User: The target is a bacterial HTH AsnC-type domain-containing protein. Where does this 94-residue minibinder sit on it?

Target: MAKRNLDDTDRKLIALLRANARTPTAALARNLGLSRSAVQERLRRLERDGVIQGYTLTVASDAAKGGVSAHVLLTLDPKMQDRAMAAVKGLPEATAAYTVSGAHDAIVMLTAETSAHLDEVLTRIGKFPGVNRTTSAILLSTLFERS

Starting binder: SLIVGEMPRGKDYSGELFRAFLRVMDRGAEEDKTKYEIFDDLADAAAAVVARHPEARSIQEAEYSFTDRRTGRRYRAFVRARRGVLLKLTFRRQ

Expert: The site combines a strand edge with neighboring helices and a loop. The binder's fourth strand pairs with the target backbone from Gln53 to Val59. Its second helix sets Tyr36 among the target's Leu17, Leu28, Leu43 and Tyr55, while binder aspartates form salt bridges with target Arg22 and Arg44. All structures and binding effects here are computed, presumably sensible estimates rather than measurements. Each step mutates the parent, the best binder so far.

User: What happens with Ala56 to Arg and Arg57 to Pro?

Expert: Predicted affinity is about the same, so the parent stays. Both positions lie in a binder loop that has no lasting contact with the target before or after.

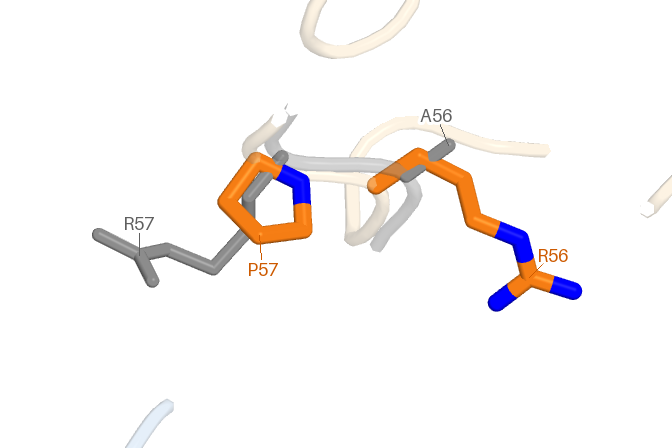
Ala56 to Arg and Arg57 to Pro, with old side chains gray and new ones orange; target residues, otherwise blue, are too distant to appear. Each close-up shows one of several predicted models, with close polar atoms joined by dashes; the text goes by what most predictions agree on, which may be fewer bonds.

User: And Leu89 to Tyr with Arg92 to Glu?

Expert: The pair is computed to be unfavorable. In the parent's fourth strand, the Leu89 backbone hydrogen-bonds to target Thr56 and Leu57, while Arg92 grazes target Gln53 and Gly54. The variant cannot be placed reliably. Either the bulkier ring or the reversed charge might disturb the strand pairing.

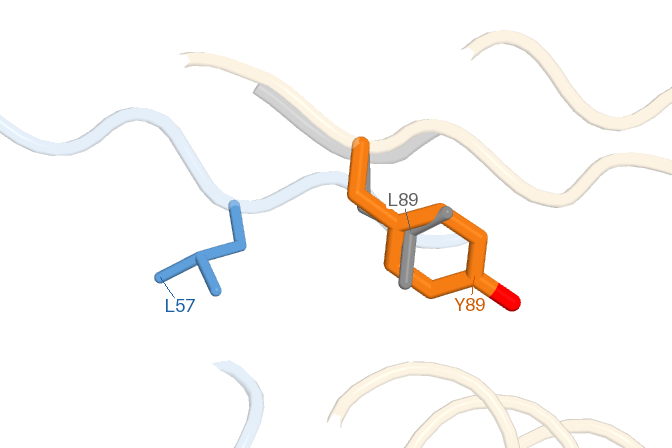
Leu89 to Tyr, overlaid on the parent's pose beside target Leu57.

User: What about Arg57 to Pro with Thr90 to Arg?

Expert: The predicted effect is neutral. The loop position stays clear of the target. On the fourth strand, Arg90 rests against target Thr56 as threonine does, but the hydrogen bonds to that residue from binder positions 89 and 90 disappear, apparently at little cost.

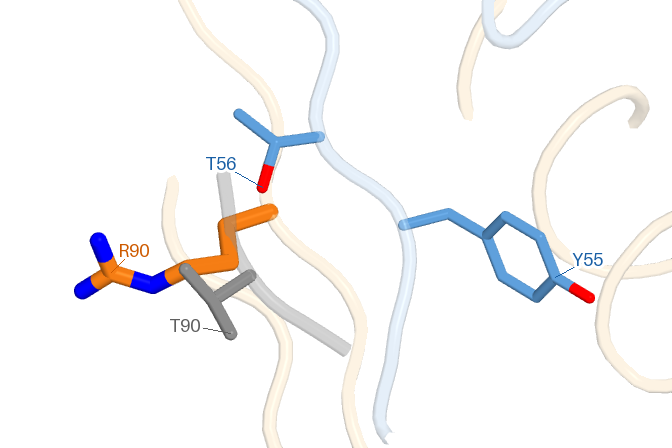
Thr90 to Arg, with target Tyr55 and Thr56.

User: Lys33 to Met and Lys88 to Glu?

Expert: Predicted affinity is much lower, and the binder's placement becomes uncertain. In the parent, loop residue Lys33 only brushes target Arg44, and Lys88 skims the target strand from Thr56 to Thr58. Such light contacts do not explain so large a loss.

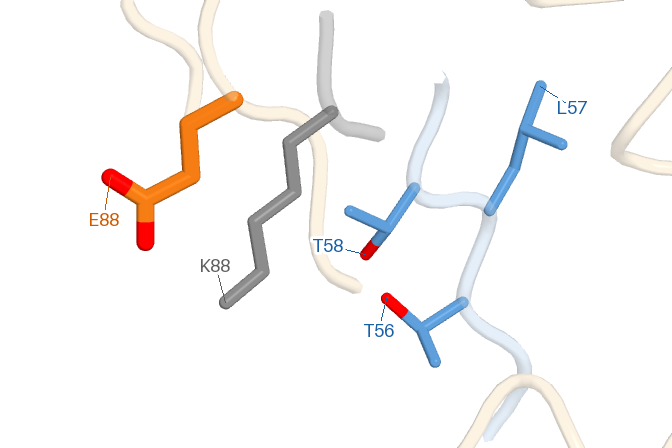
Lys88 to Glu on the parent's pose, with target Thr56, Leu57 and Thr58.

User: How do Ala43 to Val and Tyr75 to Trp fare?

Expert: Their predicted effect is positive, and this variant becomes the parent. On the second helix, Ala43 touches target Arg22; the larger valine also reaches target Leu57, plausibly improving hydrophobic packing. On the third strand, Trp75 just reaches target Gln53 and Gly54, whereas tyrosine makes no regular contact. Binder Thr34 and Arg93 gain packing too, though Phe39 loses its contact with target Ala21. Neither mutation can take sole credit.

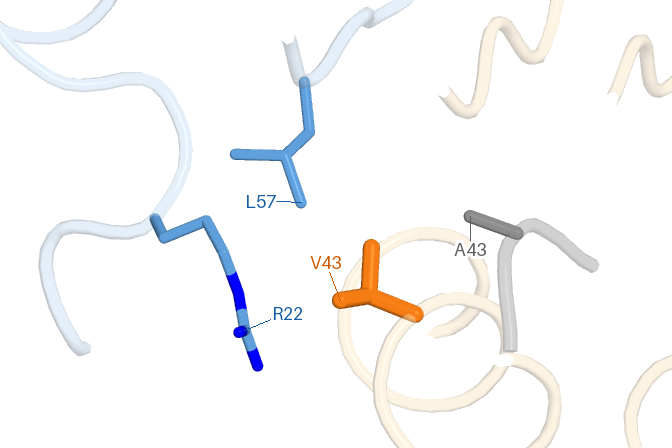
Ala43 to Val, with target Arg22 and Leu57.

User: What do Leu86 to Ala and Arg93 to Pro do?

Expert: They are computed to be strongly unfavorable, leaving no dependable pose. At opposite ends of the pairing strand, Leu86 lightly touches target Leu57 and Val59, and Arg93 hydrogen-bonds to the backbones of target Glu47 and Gln53. Proline lacks an amide hydrogen and fits strands poorly, making it a reasonable suspect, though the shortened leucine may contribute.

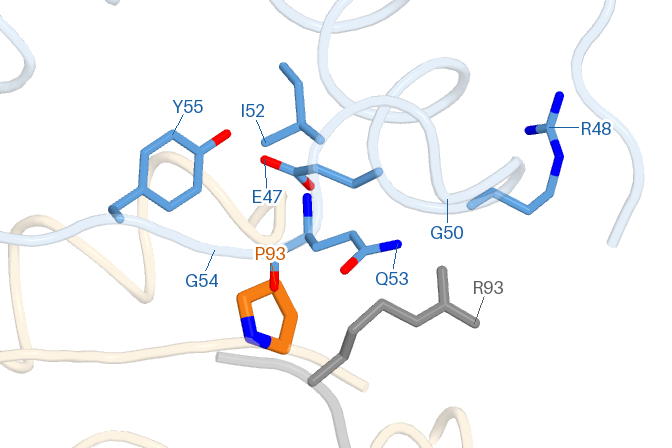
Arg93 to Pro on the parent's pose, near target Glu47, Gly50 and Gln53.

User: And Phe39 to Tyr with Leu89 to Tyr?

Expert: The predicted effect is strongly negative. The parent's Phe39 extends from the second helix onto target Tyr55, Thr56 and Leu57, the stretch that binder Leu89 pairs with. Two enlarged side chains might crowd this junction, but the variant's pose is too uncertain to tell.

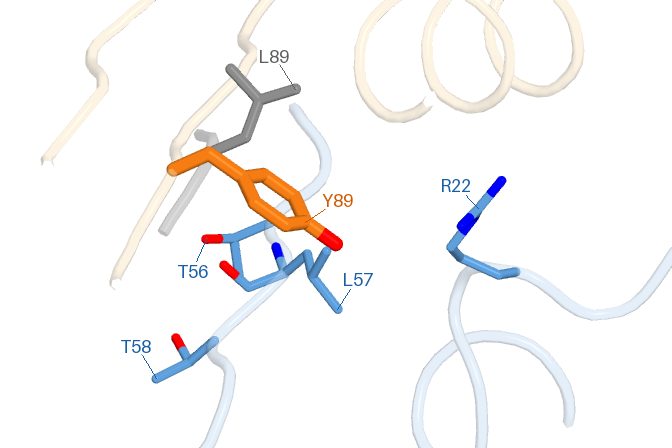
Leu89 to Tyr on the parent's pose, with target Arg22, Thr56, Leu57 and Thr58.

User: What about Phe39 to Val with Lys88 to Ser?

Expert: Predicted affinity is far lower, with no trustworthy placement. Valine removes the ring lying against the target strand and tends to suit helices poorly, while serine replaces a lysine that skims the same strand. Either could be responsible.

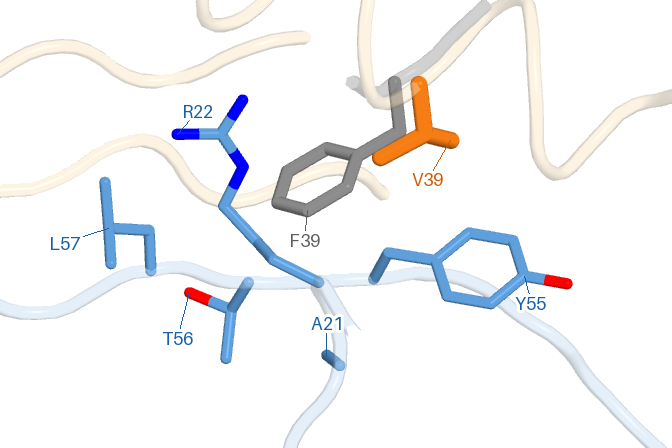
Phe39 to Val on the parent's pose, with target Ala21, Arg22 and Tyr55 through Leu57.

User: Arg57 to Pro together with Arg82 to Val?

Expert: This combination is computed to be very unfavorable, and no clear binding arrangement emerges. In the parent, Arg57 is off the interface and Arg82, on the third strand, only grazes target Thr95, so the contacts offer little explanation.

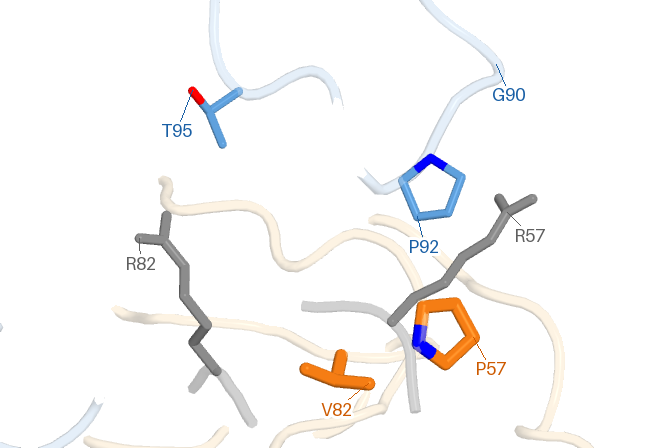
Arg82 to Val and Arg57 to Pro on the parent's pose, with target Gly90, Pro92 and Thr95.

User: And Arg82 to Val alone?

Expert: Predicted affinity is lower than the parent's, though less severely so. Valine loses the faint contact with target Thr95. Arginine may matter through its charge or the binder's own fold, and the proline seems to add to the damage in the previous step.

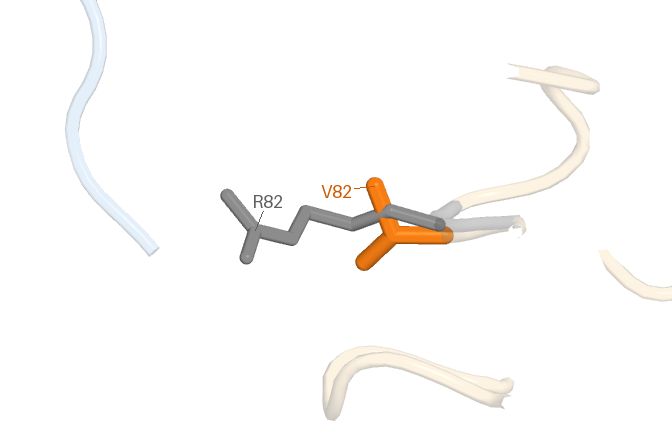
Arg82 to Val, with no target residue near enough to draw.

User: What does Thr90 to Arg do by itself?

Expert: It is computed to be neutral, and the parent stays. Packing against target Thr56 again survives while the hydrogen bonds to it go, suggesting that they are dispensable in this parent.

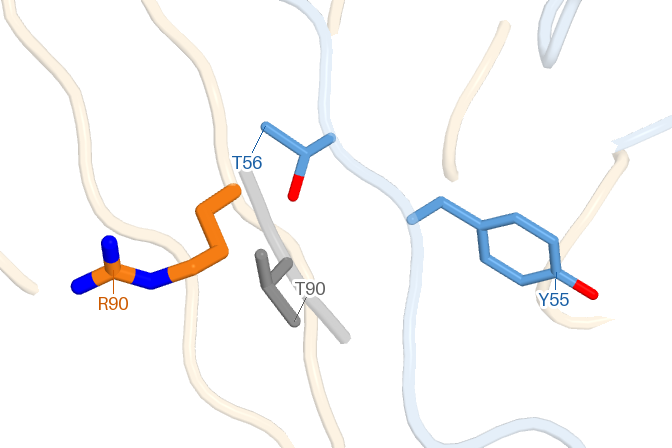
Thr90 to Arg beside target Tyr55 and Thr56.

User: How about Asp32 to Gly and Phe39 to Asn?

Expert: The predicted effect is sharply negative, and the pose is unresolved. Glycine cannot keep the salt bridge from the binder's loop to target Arg44, and asparagine puts a polar amide where the ring meets target Tyr55 and Leu57. This step cannot separate the two.

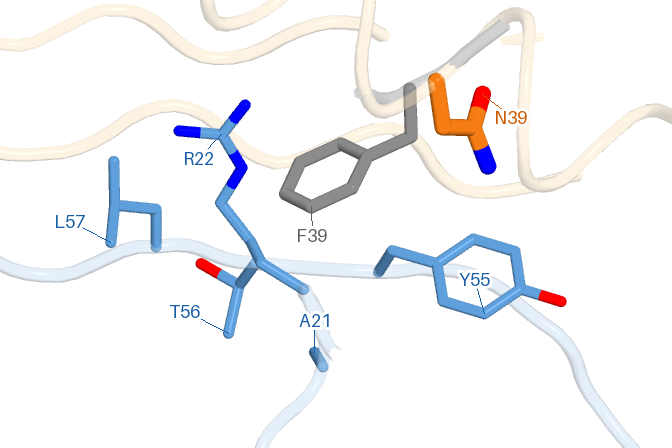
Phe39 to Asn on the parent's pose, with target Ala21, Arg22 and Tyr55 through Leu57.

User: Leu87 to Met?

Expert: Predicted affinity is essentially unchanged, so leucine stays. Methionine keeps the backbone hydrogen bond with target Val59 and adds a contact with target Ser61. This strand position seems to work mainly through its backbone.

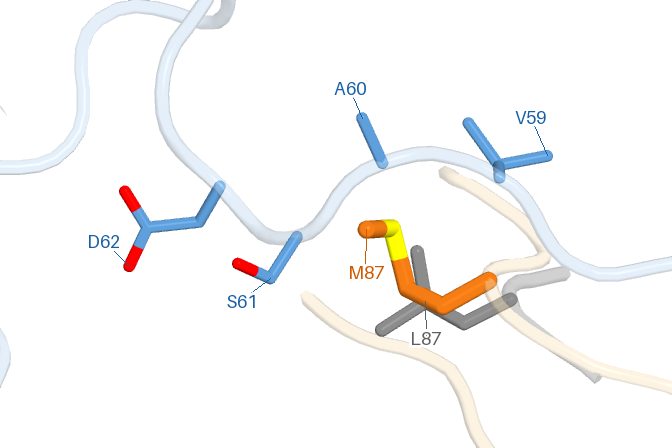
Leu87 to Met, with target Val59, Ala60, Ser61 and Asp62.

User: What about Asp32 to Gly with Lys35 to Asp?

Expert: The computed effect is neutral, and the pair is not kept. Gly32 loses the salt bridge to target Arg44 but retains the backbone hydrogen bond. At the start of the second helix, Asp35 likewise keeps its backbone bond to target Glu47, despite bringing like charges together. Glycine's tolerance here points toward Asn39 as the trouble in the earlier pair.

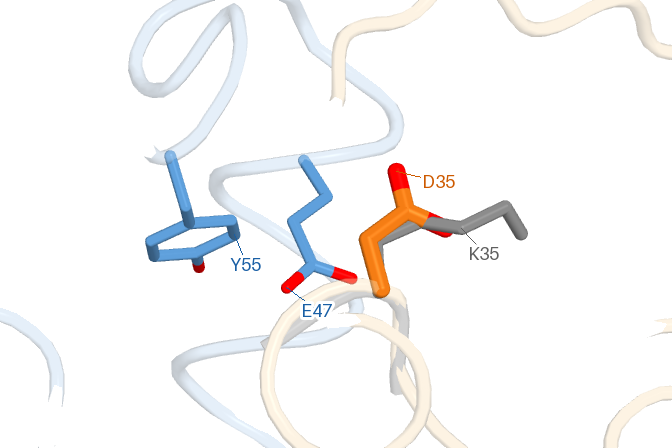
Lys35 to Asp, with target Glu47 and Tyr55.

User: And Lys35 to Asp with Phe39 to Ala?

Expert: This pair is computed to be favorable, and both mutations enter the parent. Ala39 still touches target Tyr55 but gives up Thr56 and Leu57. Binder Asp35 stays beside target Glu47 and also meets Tyr55. Binder Lys88 settles against target Thr56, while binder Leu89 and Arg93 each lose a hydrogen bond.

The contacts do not readily explain the gain. A small, helix-friendly alanine may let the helix seat better, which valine or asparagine might not, but it is never tested without Asp35.

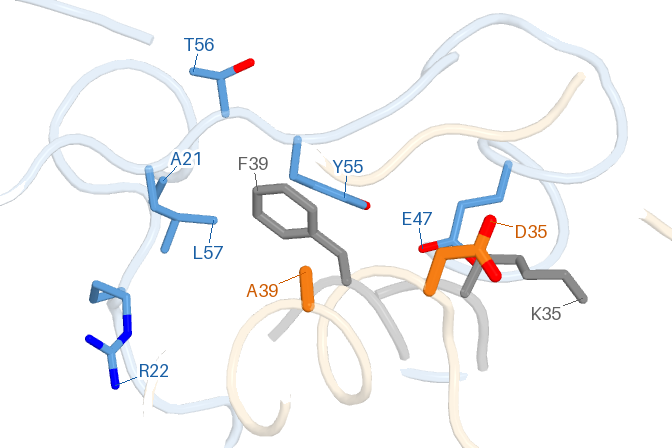
Phe39 to Ala and Lys35 to Asp, with target Ala21, Arg22, Glu47 and Tyr55 through Leu57.

User: What does Asp40 to Asn do?

Expert: Predicted affinity is higher, making this the new parent. On the second helix, aspartate forms a salt bridge with target Arg22. Asparagine keeps the packing there and trades the bridge for hydrogen bonds to Arg22 and the backbone of target Ala21. An amide can donate as well as accept hydrogen bonds, which probably suits this target loop better, and binder Asp44 still pairs with the arginine's charge.

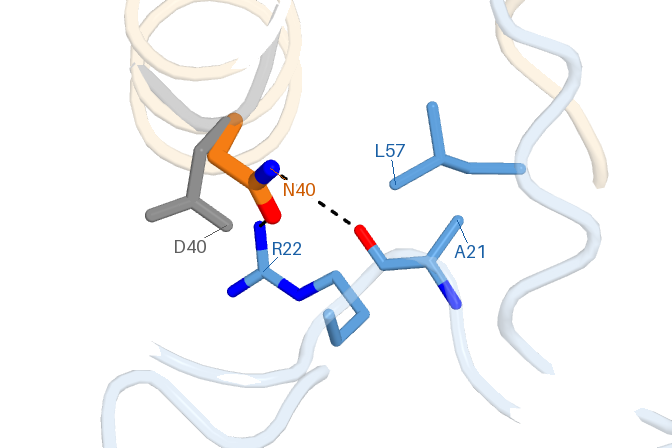
Asp40 to Asn, with target Ala21, Arg22 and Leu57.

User: Glu37 to Gln with Thr90 to Arg?

Expert: The predicted effect is negative. On the second helix, Glu37 hydrogen-bonds to and lies against target Gln40, which glutamine hardly reaches. Nearby, binder Thr34 and Tyr36 lose some packing, and new contacts elsewhere do not compensate. Arg90 swaps a hydrogen bond to target Thr56 for packing. Since that mutation is neutral alone in an earlier parent, Gln37 is the likelier cause.

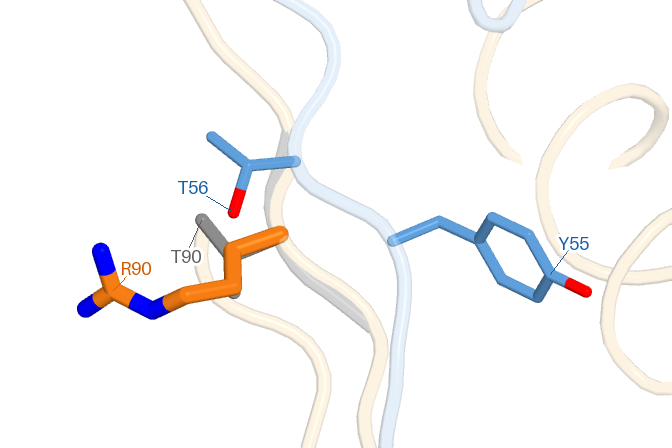
Thr90 to Arg near target Tyr55 and Thr56.

User: How about Ala39 to Lys and Ala47 to Met?

Expert: Together they are computed to be unfavorable. Lys39 still touches target Tyr55 and hydrogen-bonds to the backbone of target Ala21, while binder Asn40 loses its own bond there, suggesting competition. Position 47, farther along the helix, stays off the target with either side chain, though an indirect effect is possible.

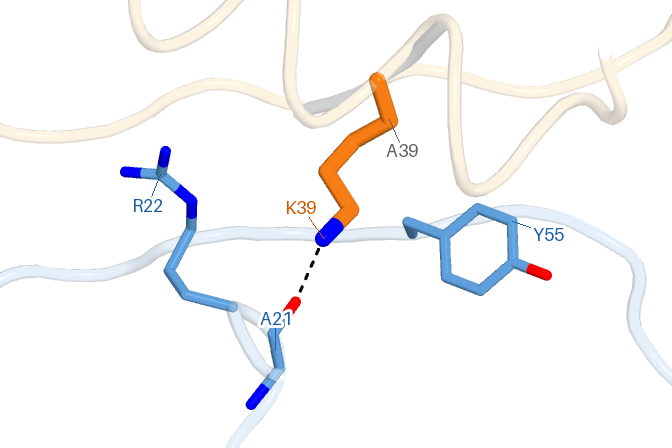
Ala39 to Lys, with target Ala21, Arg22 and Tyr55.

User: Which design is best overall?

Expert: The one carrying Lys35 to Asp, Phe39 to Ala, Asp40 to Asn, Ala43 to Val and Tyr75 to Trp. Its predicted affinity is much higher than the starting binder's, and its interface is modelled with confidence.

Best binder: SLIVGEMPRGKDYSGELFRAFLRVMDRGAEEDKTDYEIANDLVDAAAAVVARHPEARSIQEAEYSFTDRRTGRRWRAFVRARRGVLLKLTFRRQ

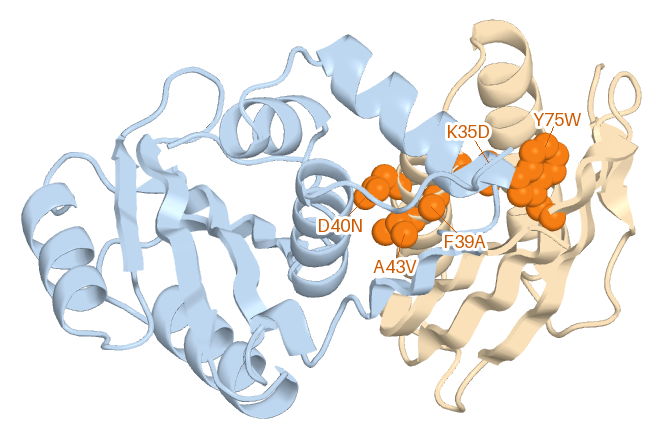
The whole final complex, with the target pale blue, the binder pale orange and side chains that differ from the start as orange spheres.

User: So what does this target want from a binder?

Expert: The predictions favor an intact edge strand, with binder positions 87, 89, 91 and 93 bonding through their backbones to target Val59, Leu57, Tyr55 and Gln53. Beside it, binder Tyr36 fills a hydrophobic pocket and Asp44 pairs with target Arg22, although neither is varied here.

Along that helix, they favor glutamate at 37 for target Gln40, a small alanine at 39 together with aspartate at 35, and a neutral amide at 40 for target Ala21 and Arg22. At 43 they favor a modestly sized hydrophobic valine reaching target Leu57, accompanied by binder Trp75. There is latitude in the side chains at binder positions 32, 87 and 90.

The predictions argue against valine at binder position 82 and, on evidence from paired mutations only, against proline at 93, tyrosine at 89, glutamine at 37, glutamate or serine at 88, and tyrosine, valine, asparagine or lysine at 39.